# Editing a minibinder against an SHSP domain-containing protein

The target, an SHSP domain-containing protein: MMFDELFRPLERVAYAPLTNIVKKEDQFEVVLAVPGYTEEQLSLAIENGVLEIKADAKEGQDTDMYLRREIRQLPFRYRVELPEGAQADQIAAELHNGLLTVTIPLQPKKVIPVKIQTVPITKSIEA

The starting minibinder: SRERRREVVRLLEEFLRRFRDEFSEEMREDLRNMIRLLREGDDDADLAVVLIAFQRLRFTALRDVSEEAREMYRRIRAKLRQ

Computed backbone of the complex, before any changes:
């Protein structure tokens, strides 16, 4: 298992969709280009801190004669190790215009002021 | 942690500087944006999100990438995973 994870980014994957990763203030998004895929082909599952986005190949034998075929609905498996603080129960996915947008909310960072048991600072009291 | 964040920034800057001629323009921009996020942000999750993005760098077209660049990629990934 460790070997698989160590080499996964460098291994050749049969197919992986084009992907955007966007970090926002309180969430991040994973956007997959999935032109021509249907909702029935796509599934998302979360197990043990890992989001898996899977596509089934429901494409039967196509009778069209393609002289060049670059857009296909190939099966794929896309795995995202969720960061600490990811709110997995609030992950949402939307399929729109051939893009699968997965929104992963993150817990807000908490800043806790530190107070010292001393006399108040008179010259620095402004906040 | 902030120390790990600083170390990753240093490694990413070195990666971009040493091997820039081996990268596409798009990859250089992505690396710069990862560096910018880590320098300007303060979210503990930033390192994990950068790891996700860093693992998605498209090395499939990098058959000409030097072994030194591949080794540094693995170093940065390992540091991001800590």

All structures and binding effects described here were predicted by computer, not measured in a laboratory.

## Helix 3 and the target's strands

The first candidate was L51F+I52V, in binder helix 3. L51 had no stable target contact, while I52 lay against target I21, F28 and V80. Relative to the starting design, predicted affinity rose, and both edits were kept. The binder shifted: F51 met target E81 and P83, V52 added P83 to its predecessor's contacts, and binder Q55 hydrogen-bonded to the E81 backbone. A broad ring beside a shorter branched side chain may have seated the helix better.

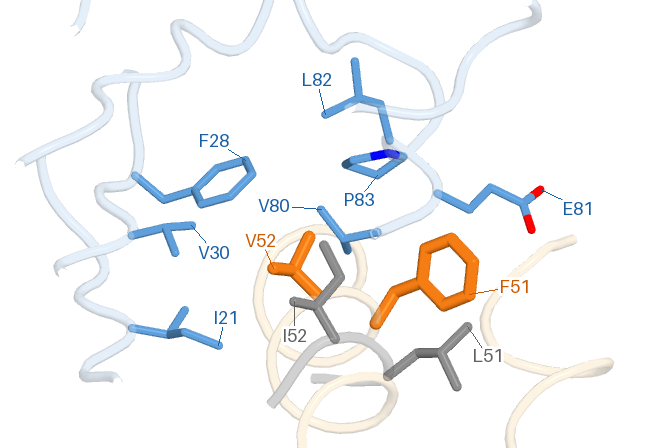
L51F+I52V, with old side chains gray, new ones orange, and target residues including I21, F28, E81 and P83 blue. These views use one predicted model apiece and draw its polar contacts as dashes; the text goes by what most predictions agree on, which may be fewer bonds.

Next came D44E+A48M, where D44 had touched target K109 and A48 had touched target P83 and L106. Modelled affinity decreased relative to the best design so far. M48 reached target F28, but E44 left K109, and binder F51 and V52 each lost some packing. The longer methionine may have crowded its neighbours, though either edit could have been responsible.

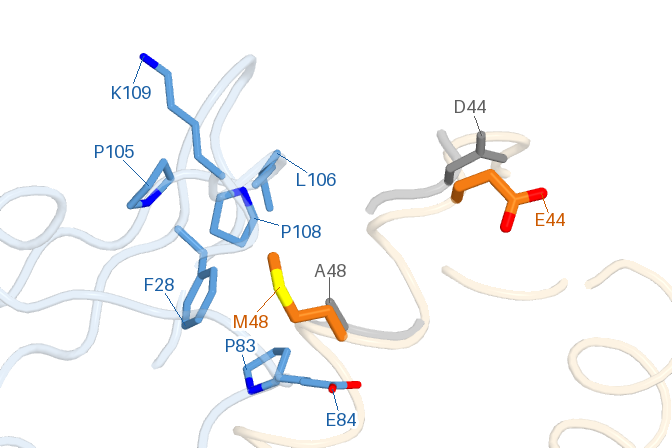
D44E+A48M beside target F28, P83, L106 and K109.

F59Y added a hydroxyl to a ring that rested on target Y78. It made little difference to predicted binding and was not kept. Y59 also reached target V13 and A16 and hydrogen-bonded to the target R79 backbone. The cost of drawing a hydroxyl out of water may have offset those gains.

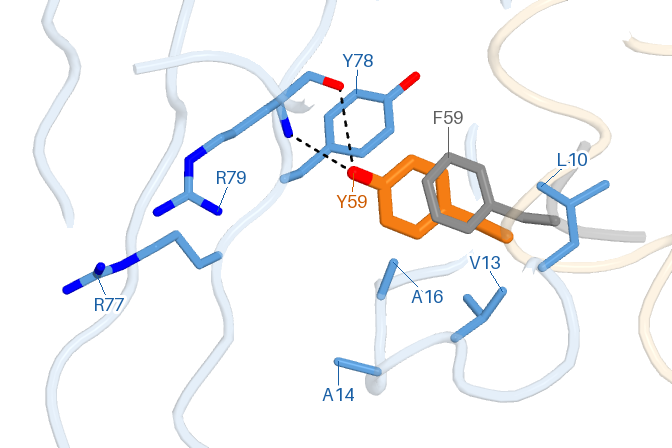
F59Y near target V13, A16, Y78 and R79.

Consider D44Q+F51R+R58S. D44 had contacted target K109, F51 had covered target E81 and P83, and R58 had no regular partner. Computed affinity was lowered. R51 hydrogen-bonded to the E81 backbone but gave up the ring's packing, Q44 lost K109, and S58 only grazed target V13. A flexible, charged chain was probably a poor substitute for a ring against proline, although that edit was not tested alone.

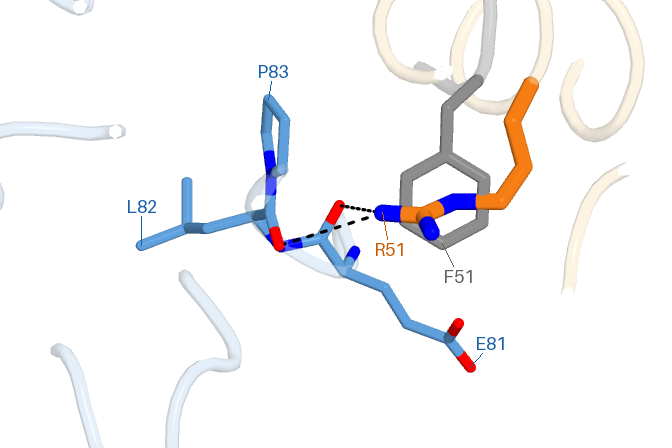
F51R beside target E81, L82 and P83.

F51L replaced the same ring over target E81 and P83 with the original leucine. Predicted affinity fell steeply, and the binder could not be placed reliably. This reversal showed that, with V52 present, the modelled interface depended on phenylalanine, perhaps for its broad, flat face.

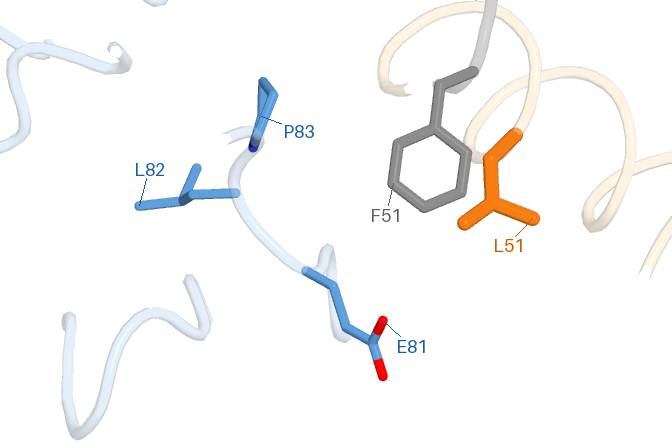
F51L with target E81, L82 and P83.

F59I removed the ring that lay on target Y78. It helped predicted binding and was carried forward. I59 itself had no lasting contact, but the binder moved, and its R56 traded contacts with target P17 and T19 for packing on V80 and a hydrogen bond to the R79 backbone. A side chain smaller than phenylalanine or tyrosine may have let the helix settle more comfortably.

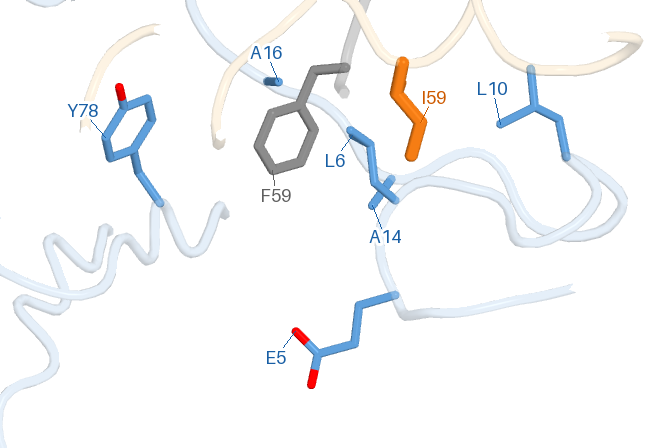
F59I near target L6, L10, A16 and Y78.

## Helix 4 and the target's N-terminal loop

R77Y changed a helix 4 arginine that only brushed target E81. Predicted affinity stayed about level, so the edit was set aside. In a shifted pose, Y77 touched target L6 and hydrogen-bonded to E81, while binder R56 swung back to target P17 and T19. The contacts gained and lost may have balanced.

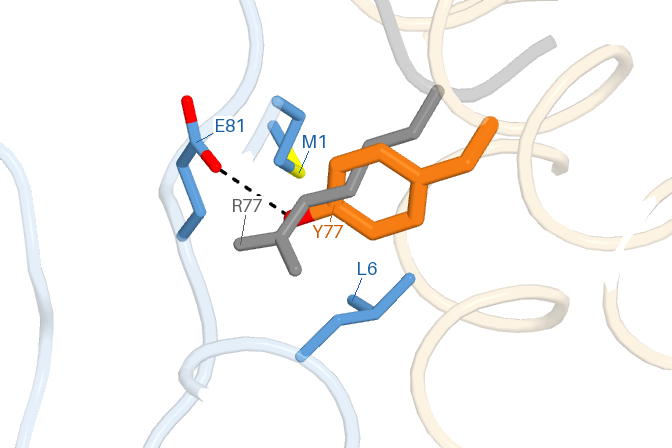
R77Y beside target M1, L6 and E81.

The next candidate was A45G+R58Y+R77Y. A45 had lightly touched target K23 and L106, R58 had no settled partner, and R77 had skimmed target E81. Computed affinity increased, making this the best design so far. The pose shifted, with Y58 against target F7 and Y77 against target F3, L6 and F7, also hydrogen-bonding to E81. G45 remained marginal. The tyrosines may have jointly sheltered the loop's hydrophobic side chains, but no single edit could be credited, and R77Y alone had been neutral.

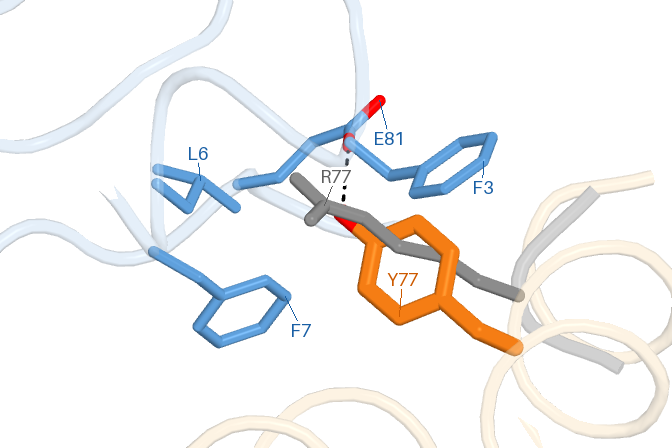
R77Y among target F3, L6, F7 and E81.

In D44Y+R56K+Y77V, D44 had grazed target K109, R56 had lain on target T19 and I21, and Y77 had engaged target F3, L6, F7 and E81. The combination badly hurt predicted binding. Y44 made new contacts around target D26 and Q107, and K56 hydrogen-bonded to target T19 and the P17 backbone, but V77 held nothing steadily. Losing the tyrosine's hold on the loop may have outweighed these additions, though the edits were not separated.

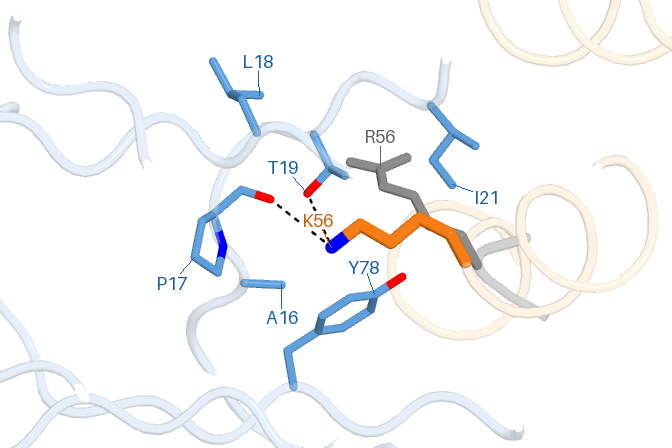
R56K near target P17, T19, I21 and Y78.

## The strand edge at target E81

Consider D46S+Q55R+R74W. D46 had formed a salt bridge with target K23, Q55 had packed against target V80 and E81 while hydrogen-bonding to the E81 backbone, and R74 had no consistent contact. Predicted affinity was greatly lowered, and no trustworthy bound arrangement emerged. Removing the salt bridge or disturbing the backbone bond were both plausible causes.

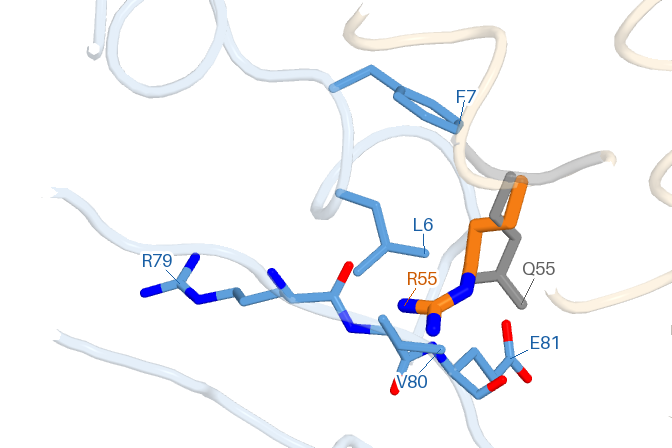
Q55R, overlaid on the earlier design's pose, near target R79, V80 and E81.

In R4I+Q55I+I59V, R4 had no stable target partner, Q55 had held target V80 and E81, and I59 had come to rest on target Y78. Modelled affinity decreased sharply, again leaving the binder's placement uncertain. Isoleucine's side chain cannot hydrogen-bond to a strand edge. Both candidates that replaced Q55 fared badly, suggesting that glutamine mattered, although each carried other edits.

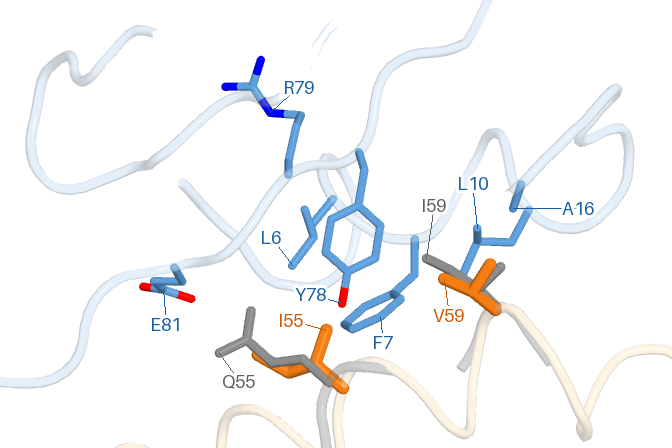
Q55I+I59V with target L10, Y78, R79 and E81.

F51I put a branched side chain in place of the ring on target E81 and P83. It hurt predicted binding. I51 scarcely reached P83, and binder A53 and Q55 lost their packing on target I21 and V80, respectively. Like leucine and arginine, isoleucine apparently could not reproduce the ring's fit.

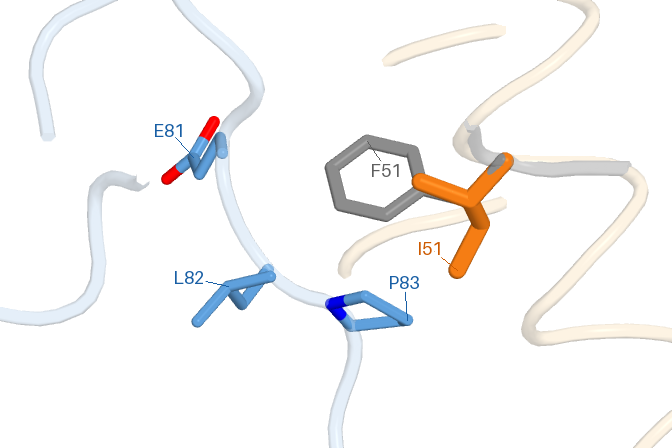
F51I beside target E81, L82 and P83.

## Around target T19, Y78 and R12

A53W+R56H changed two residues that touched target I21, with R56 also on T19. Expected affinity was neither clearly raised nor lowered, and the pair was dropped. H56 kept the arginine's contacts and hydrogen-bonded to target Y78. W53 found no new partner, while binder V52 lost I21, so the tryptophan's bulk may have cancelled a benefit from histidine.

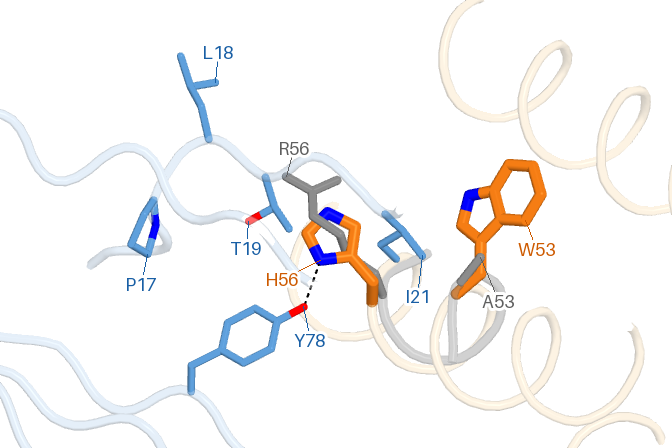
A53W+R56H near target T19, I21 and Y78.

In R56H+R63E, R56 had rested on target T19 and I21, and loop residue R63 had hydrogen-bonded to the backbone of target R12. Predicted affinity increased, and both edits were kept. H56 added packing and a hydrogen bond with target Y78, E63 formed a salt bridge with R12, and binder Q55 and Y77 reached target L10. Replacing like charges with opposite ones probably helped, though neither edit was tried alone.

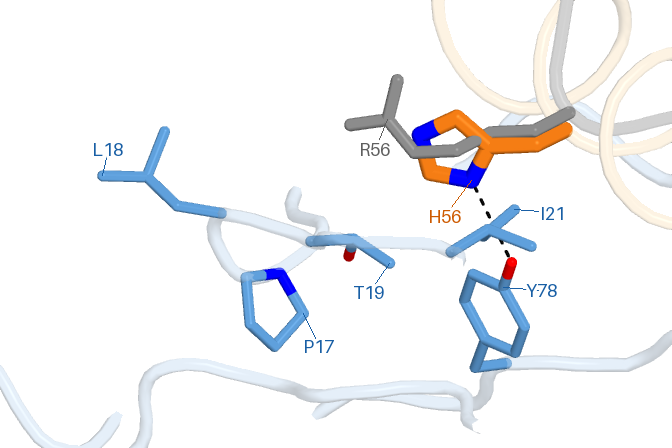
R56H beside target T19, I21 and Y78.

## Around target K23, F28 and L10

D43N+Y58F altered an aspartate paired with target K23 and a tyrosine that now lay on target L10. It weakened predicted binding. N43 kept only a faint contact with K23, while both F58 and binder Y77 lost L10. Although the shapes changed little, the missing charge, the missing hydroxyl or both apparently mattered.

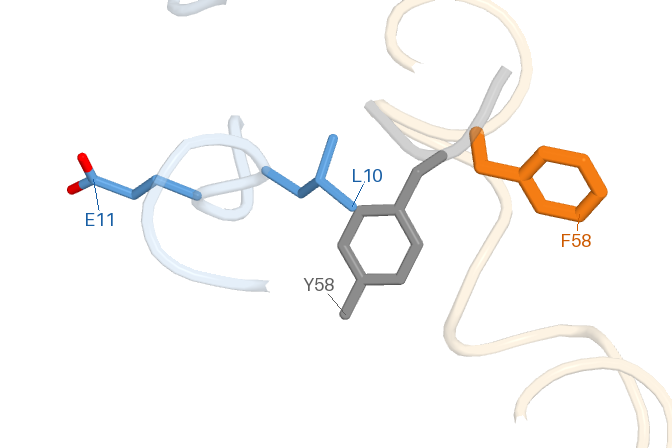
Y58F near target L10 and E11.

Consider V49I+V52A+R74E. V49 had touched target K23 and F28, V52 had touched target I21, F28 and P83, and R74 now lay on target F7 and formed a salt bridge with D4. Computed affinity was lowered. I49 gained target L106, but A52 retained only F28, E74 lost its partners, and binder D43 lost its salt bridge. Alanine probably underfilled the hydrophobic patch, and glutamate may have repelled D4.

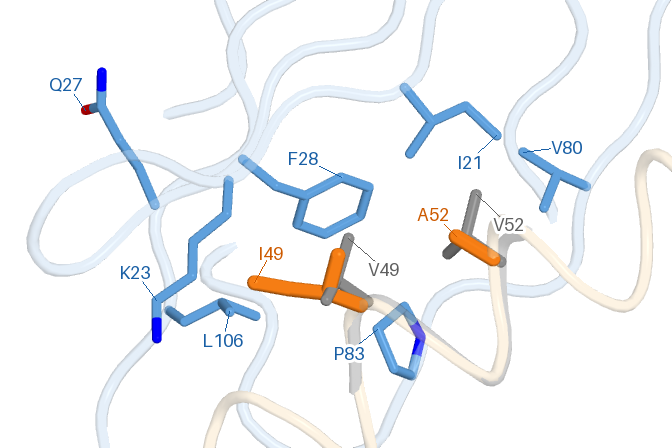
V49I+V52A among target I21, K23, F28, P83 and L106.

## The whole interface

The best design overall carried A45G+L51F+I52V+R56H+R58Y+F59I+R63E+R77Y. It was predicted to bind far better than the start, with a confidently modelled interface.

Its sequence: SRERRREVVRLLEEFLRRFRDEFSEEMREDLRNMIRLLREGDDDGDLAVVFVAFQHLYITALEDVSEEAREMYRRIYAKLRQ

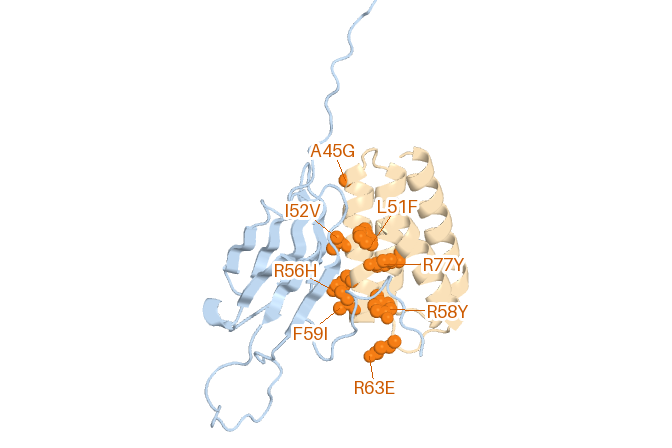
The final complex, with the target pale blue, the binder pale orange and the side chains that differ from the start as orange spheres.

The predictions favored a helix 3 fitted closely to target I21, F28 and V80 through P83. The clearest evidence supported phenylalanine at binder position 51 and isoleucine rather than an aromatic ring at 59. Combined edits pointed, less certainly, to valine at 52, glutamine at 55 for the strand backbone, histidine at 56 for target Y78, and tyrosines at 58 and 77 for the target's hydrophobic N-terminal loop.

Around that core, the predictions favored complementary charges: binder D43 and D46 for target K23, E63 for target R12, and R74 for target D4. They disfavored leucine or isoleucine at 51, along with combinations that replaced Q55, shrank V52 or Y77, enlarged A48 or removed those salt bridges. Extra contacts alone did not reliably improve predicted binding, especially when established packing was lost.